# Shaping a minibinder against 6-carboxy-5,6,7,8-tetrahydropterin synthase

The target was 6-carboxy-5,6,7,8-tetrahydropterin synthase from a Planctomycetaceae bacterium, possibly a single domain of it: MAYLVSREIEFCYGHRLPDHGGKCRFLHGHNGRVEITIASEKLDPNGMVLDFGEIRSGIEKWIDEELDHHTLLFHGDPLVPLLKEAGQKVVVMETIPTAENIAQFIFQKGGEMGLRVVQVRVWETSRNSAVYSAEN

The starting design was a minibinder of 66 residues: GLEDLSPEELAEAREMARRAVRTMDLYFAAMARARAEYGSGRPVTEDDEFLFIDPEDRAELERLLQ

The predicted pose of the binder on its target:
């Protein structure tokens, strides 16, 4: 059994699906948000999973500095060198930058920062979201 | 990379990049206006996707996405 805490973080980004047959082949943006869920089997002496300030100063700060207002592109996308040359802020991903893969990207980063992340949800719109989860 | 593209493919990629720069400049300017008006914690609904893009910018954005 575990205690869970979550934090929502707003970030806007651009992306495209380079081999898509439709409109997603063109660069477009979302005012997205991400919910990061962290687990612990025990509480600290103050009765918390962790201080939410640790989330703000860690993974949230990274999102604000490295993802927010950035363009997320697959590494094989020819736009990568062209947008970088044009001075755009680009994040190069090893996978196609779908909401699913962005959720996994953030999940992995949280783990690298020492957080026991068990779920990441990314909303592209108010109603459309994707989840990457450690459980099943 | 770029060196693997035919001259025609490279010209298309450069045109897409030029359009992409303008597209993202318009979009990020709209998001800055939304955050200034509503604050950073206010979610944007799917019906709101273009509310923060003023009409002239929206028309240009739609043209750029064709």
């Amino acid at each position: 059994m575990a205690y869970l805490v979550s934090r929502e973080i707003e970030f806007c980004y651009g992306h495209r699906l380079p081999d898509h047959g439709g409109k997603c082949r063109f660069l477009h943006g979302h005012n997205g948000r991400v919910e990061i869920t962290i687990a612990s089997e025990k509480l600290d002496p103050n009765g918390m999973v962790l201080d939410f300030g640790e989330i703000r100063s860690g993974i949230e700060k990274w999102i604000d500095e490295e993802l927010d207002h950035h363009t997320l592109l697959f590494h094989g996308d020819p736009l990568v060198p062209l947008l970088k040359e044009a001075g755009q802020k680009v994040v190069v991903m090893e996978t196609i930058p779908t909401a699913e893969n962005i959720a996994q990207f953030i999940f992995q980063k949280g783990g690298e920062m020492g957080l026991r992340v068990v779920q990441v949800r990314v909303w592209e719109t108010s109603r459309n979201s994707a989840v990457y989860s450690a459980e099943n | 990379g770029l060196e693997d593209l035919s001259p025609e493919e490279l010209a298309e990629a450069r045109e897409m990049a030029r359009r992409a720069v303008r597209t993202m400049d318009l979009y990020f300017a709209a998001m800055a206006r939304a955050r200034a008006e509503y604050g950073s914690g206010r979610p944007v609904t799917e019906d709101d996707e273009f509310l923060f893009i003023d009409p002239e910018d929206r028309a240009e954005l739609e043209r750029l996405l064709q």

The binder's first helix lay across the site. Its early turns met the target's helical residues Arg25 and Leu82, and its middle crossed target Leu27. Its later turns reached the target's strands around Cys12 to Gly14 and Gly29 to Asn31, along with loop residues Asp68 and His69.

All structures and outcomes described here were predicted by computer, and none was measured. Each step made one or two replacements in the binder and was compared with the working design, the best up to that point.

Step 1. Phe28Ile, in the first helix, was predicted to bind more weakly and was dropped. The phenyl ring had rested against target Cys12, Tyr13 and His69, whereas isoleucine reached only His69. Neighbouring binder Tyr27 also lost its hydrogen bonds to the backbone of target His30 and Asn31. A short, branched side chain apparently could not span this surface.

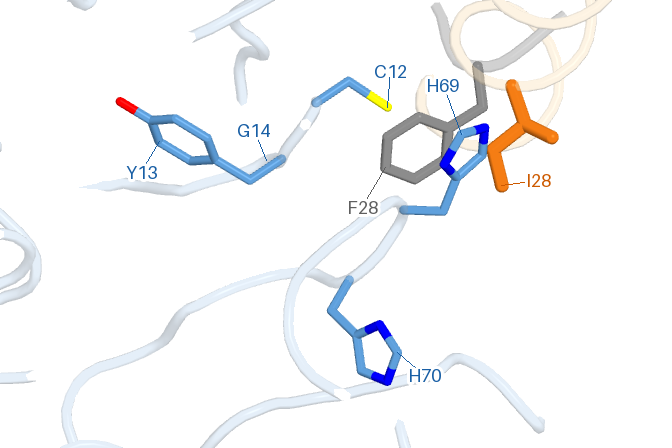
Phe28Ile beside target Cys12, Tyr13 and His69, with the old side chain in gray, the new one in orange and target residues in blue. Here and below, any dashes link polar atoms that lie close in one sampled model; a bond that most other predictions lack is treated as absent in the text.

Step 2. Ala20Gly was expected to enhance affinity and entered the working design. Alanine had pressed against target Leu27, which glycine only grazed, but binder Val21 gained contact with target Leu83, and binder Phe28 with target His70. Glycine usually costs a helix some stability, yet removing the methyl group may have let this helix settle closer to the target.

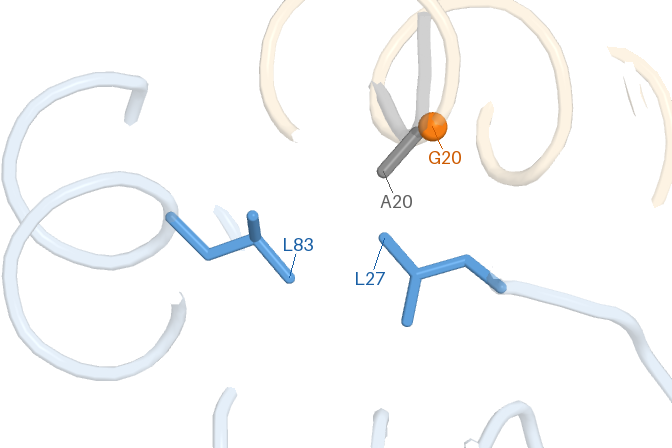
Ala20Gly with target Leu27 and Leu83.

Step 3. Glu49Val, in the second helix, came out ahead in the prediction and was kept. Glutamate had only brushed target Thr125, and valine only brushed target Asn31, so direct contact explained little. The binder shifted as a whole: its Arg19 met target Phe26, its Leu65 met target His28, and its Val44 backbone hydrogen-bonded to target Asn31. The benefit may have come from this repositioning, although hydrogen bonds to target Glu10 and His30 were lost.

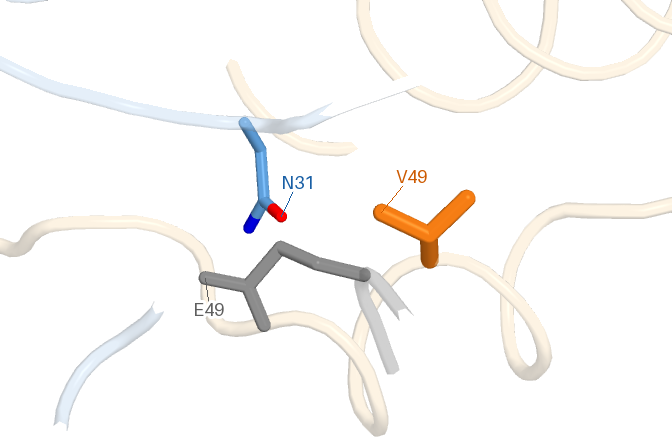
Glu49Val near target Asn31, with the old binder laid onto the new pose.

Step 4. Phe28Tyr left predicted affinity about the same and was not adopted. The ring kept its contacts with target Cys12, Tyr13, His69 and His70, while tyrosine added hydrogen bonds to target Gly14, His70 and Thr71. These may only have repaid the cost of taking a hydroxyl group out of water.

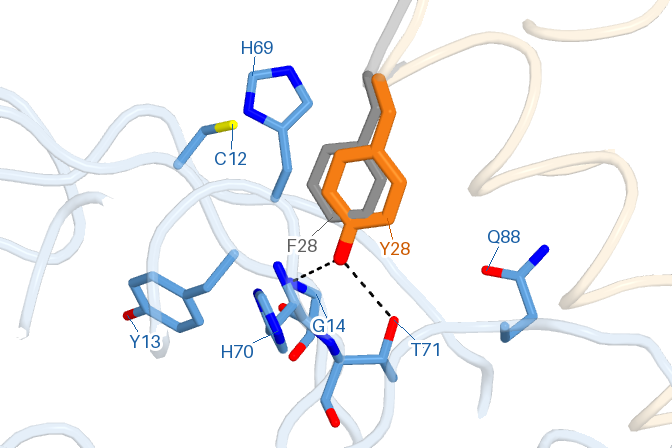
Phe28Tyr among target Cys12, Tyr13, Gly14, His69, His70 and Thr71.

Step 5. With Glu12His, early in the first helix, the prediction was essentially level, so glutamate stayed. Its salt bridge to target Arg25 disappeared, and histidine found no lasting partner. Such ion pairs often contribute little when water competes for both charges.

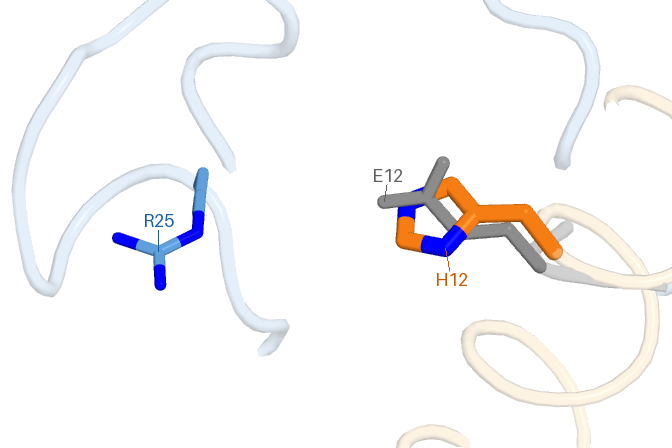
Glu12His and target Arg25.

Step 6. Met16Val and Leu65Arg together made no clear difference to predicted binding, and neither was kept. In the first helix, valine retained methionine's contacts with target Phe26 and Leu79 but not Arg25. In the third, arginine gave up leucine's contact with target His28 and merely skimmed target Lys23. The pair was tolerated, though its separate effects remained unknown.

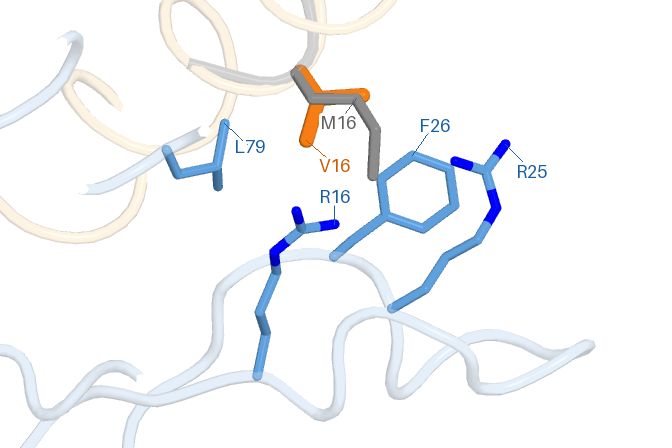
Met16Val near target Arg25, Phe26 and Leu79.

Step 7. The combination of Tyr27Ser and Phe28Thr was predicted to bind far more weakly and was discarded. Tyrosine had lain against target Gly29 and His30 and hydrogen-bonded to the Asn31 backbone, while serine held no stable contact. Threonine kept only target His69 from phenylalanine's partners. Exchanging adjacent rings for small polar groups probably left much of the site uncovered, though the loss could not be divided between them.

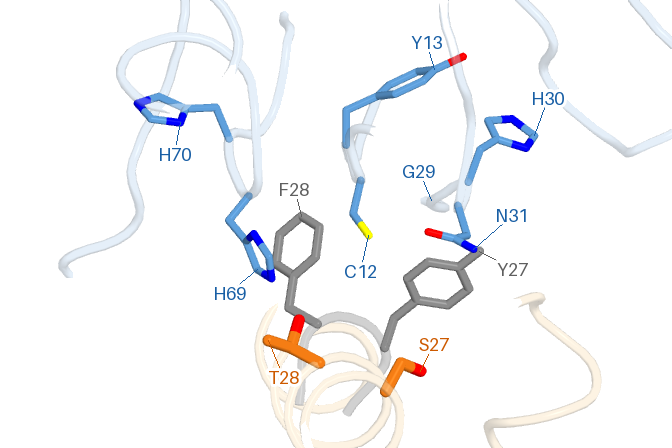
Tyr27Ser and Phe28Thr with target Cys12, Tyr13, Gly29, His30, Asn31 and His69.

Step 8. Ala32Tyr, one helical turn beyond binder Phe28, finished about even in the prediction and was set aside. Tyrosine leaned on target His69, which alanine had scarcely reached, but the Phe28 backbone lost its hydrogen bond to that histidine. One interaction may simply have replaced another.

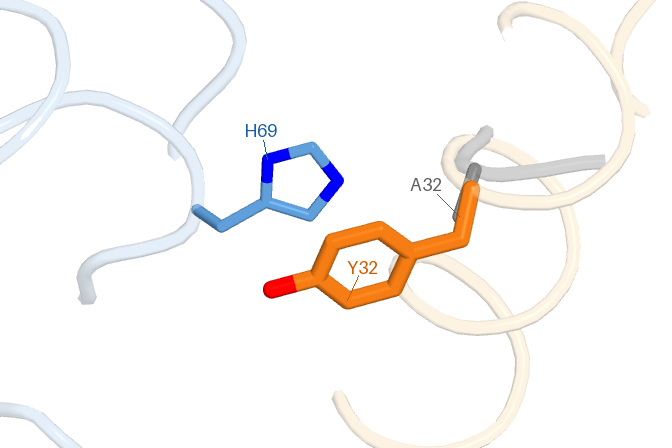
Ala32Tyr next to target His69.

Step 9. Expected affinity hardly moved with Glu46Gln, in the second helix, and the working design stood. Glutamate had hovered near target Gly29, His30, Asn31 and Glu124. Glutamine, whose amide can donate hydrogen bonds, engaged the backbone of target Gly29 and Asn31, but the added bonds brought no evident advantage.

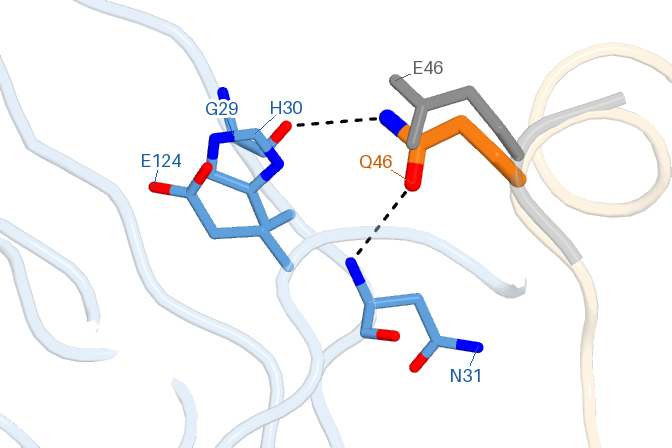
Glu46Gln near target Gly29, His30, Asn31 and Glu124.

Step 10. Glu12Lys was predicted to bind about as tightly as the working design and was not retained. The salt bridge to target Arg25 was again lost, and lysine made no persistent contact. Since even reversing the charge was tolerated, this bridge appeared dispensable.

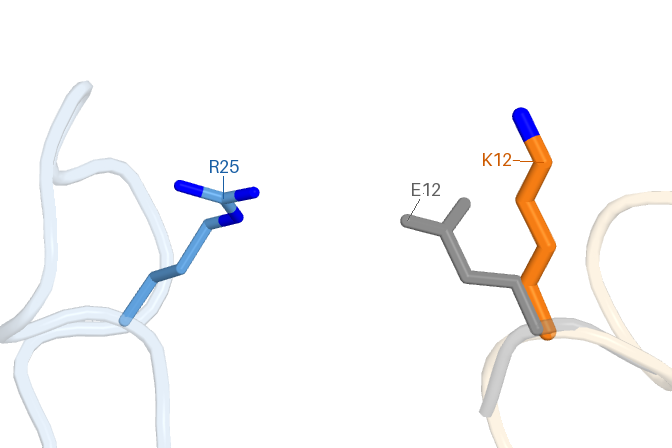
Glu12Lys and target Arg25.

Step 11. Tyr27His with Leu65Tyr was predicted to bind more tightly, and both joined the working design. Histidine stayed against target Gly29, let go of His30, and hydrogen-bonded to Asn31 itself, where tyrosine had bonded to its backbone. The new Tyr65 preserved leucine's contact with target His28 and added a hydrogen bond to the Gly29 backbone. The backbones of binder Val44 and Gln66 also bonded to target Glu10 and Lys23, respectively. Rings with polar groups plausibly suited this stretch of strand, but neither replacement could be credited alone.

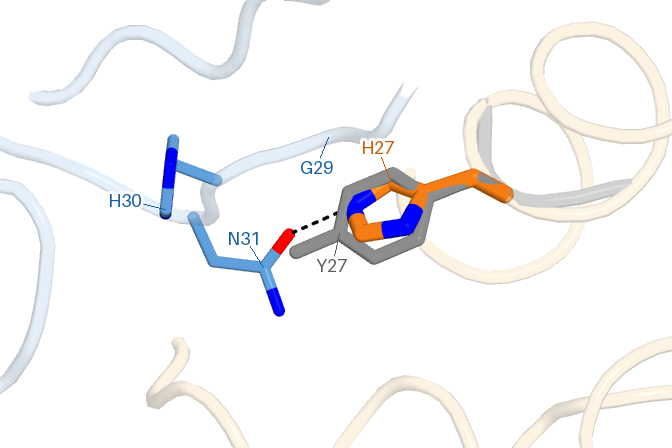
Tyr27His with target Gly29, His30 and Asn31.

Step 12. Gly20Phe fell far behind in the prediction, so glycine remained. Where glycine had scarcely met target Leu27, the ring touched Leu27, Thr71, Leu83 and Gln88. However, binder Leu2, Met16 and Arg19 lost contact with target Pro78, Arg25 and Phe26, respectively. The bulk probably propped the helix away from the surface, consistent with glycine's earlier advantage over alanine.

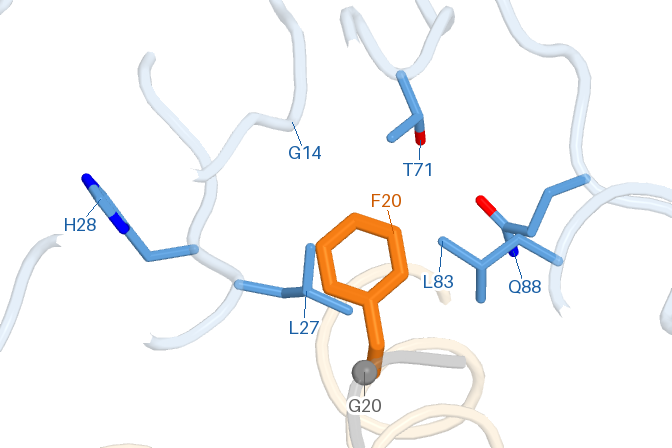
Gly20Phe among target Leu27, Thr71, Leu83 and Gln88.

Step 13. Arg19Glu, in the first helix, had little effect on expected affinity and was not carried forward. Arginine had lain against target Phe26, while glutamate formed no consistent contact. Arginine often pairs well with aromatic rings, but this pairing seemed to contribute little.

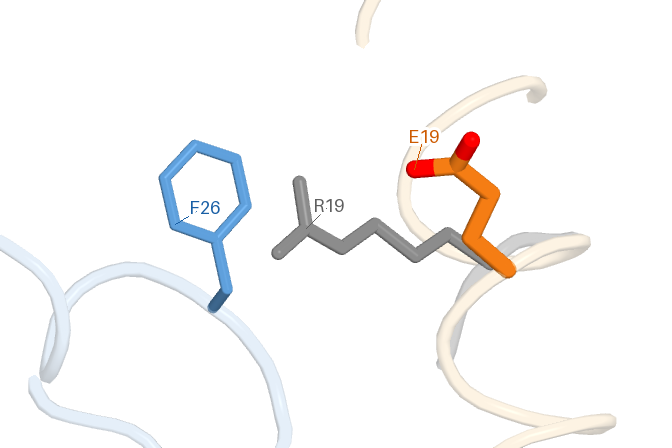
Arg19Glu beside target Phe26.

Step 14. His27Trp was expected to reduce affinity and was rejected. Tryptophan covered target Gly29 and His30 but lacked histidine's hydrogen bond to Asn31. Backbone hydrogen bonds from binder Phe28 to target His69 and from binder Val44 to target Glu10 also vanished, although Val44 regained one to Asn31. The larger ring may have disturbed the fit while sacrificing a useful polar contact.

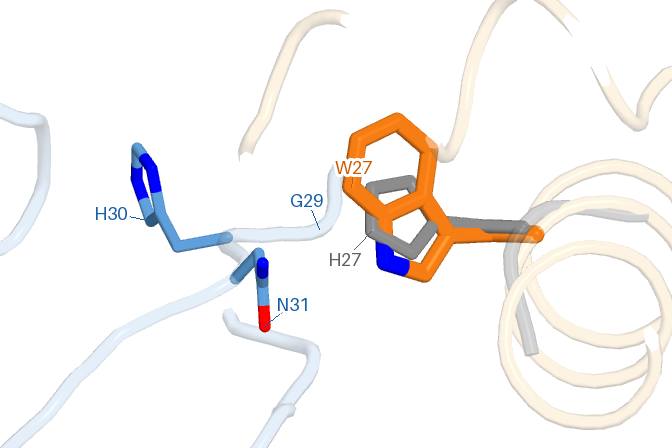
His27Trp with target Gly29, His30 and Asn31.

Step 15. For Arg14Glu, in the first helix, predicted binding was roughly unchanged, and arginine stayed. Both side chains rested against target Leu82. The contact probably relied on their hydrocarbon stems, leaving the terminal charge unimportant.

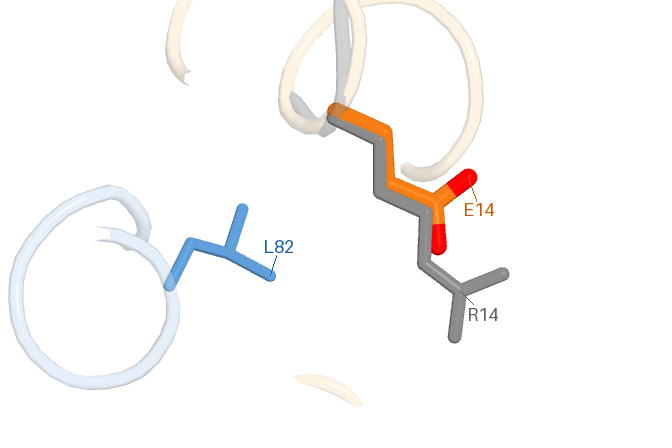
Arg14Glu against target Leu82.

Step 16. Arg14His paired with Tyr65Lys came out behind in the prediction, and neither was adopted. Histidine maintained the contact with target Leu82. Lysine lost tyrosine's contact with target His28 and its hydrogen bond to the Gly29 backbone, only grazing target Lys23, and binder Gln66 lost its backbone bond to Lys23. Given the tolerance at position 14 in step 15, position 65 was the likelier cause, though it was not tested alone.

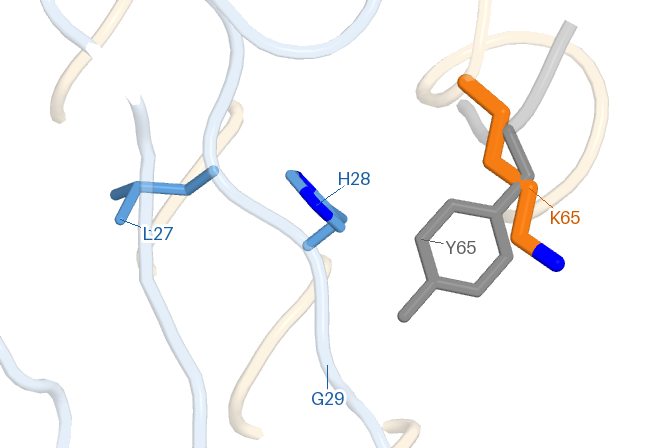
Tyr65Lys near target Leu27, His28 and Gly29.

The best design overall came from step 11 and carried Ala20Gly, Tyr27His, Glu49Val and Leu65Tyr. It was predicted to bind far more tightly than the starting design, with a confidently modelled interface.

Its sequence was: GLEDLSPEELAEAREMARRGVRTMDLHFAAMARARAEYGSGRPVTEDDVFLFIDPEDRAELERLYQ

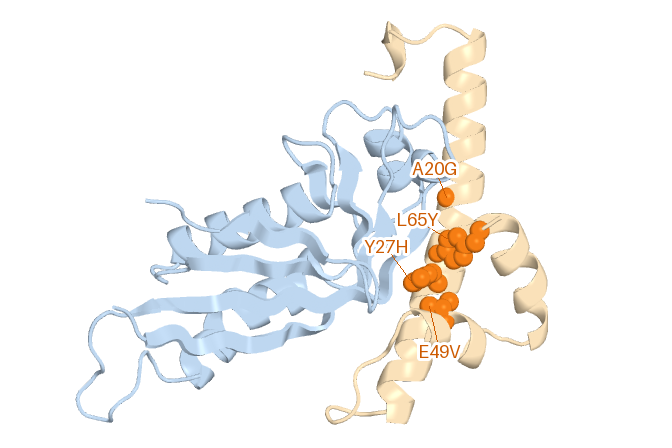
The whole final complex, with the target in pale blue, the binder in pale orange and side chains that differ from the start as orange spheres.

For this target, the predictions favored a close-lying first helix with glycine at binder position 20, opposite target Leu27, and phenylalanine or tyrosine at 28, against target Cys12, Tyr13, His69 and His70. They favored histidine at 27 together with tyrosine at 65, offering ring surfaces and hydrogen bonds along target His28 to Asn31. Valine was preferred to glutamate at 49, probably indirectly. Binder Met16, Ala17, Val21, Met24 and Met31 supplied further nonpolar contact, though their individual contributions were not established.

Charge at binder positions 12, 14 and 19 mattered little in the predictions, and extra contacts at 32 or 46 brought no clear gain. The changes they disfavored were bulk at 20, isoleucine at 28, small polar residues at 27 and 28 together, tryptophan at 27 and, less certainly, lysine in place of Tyr65.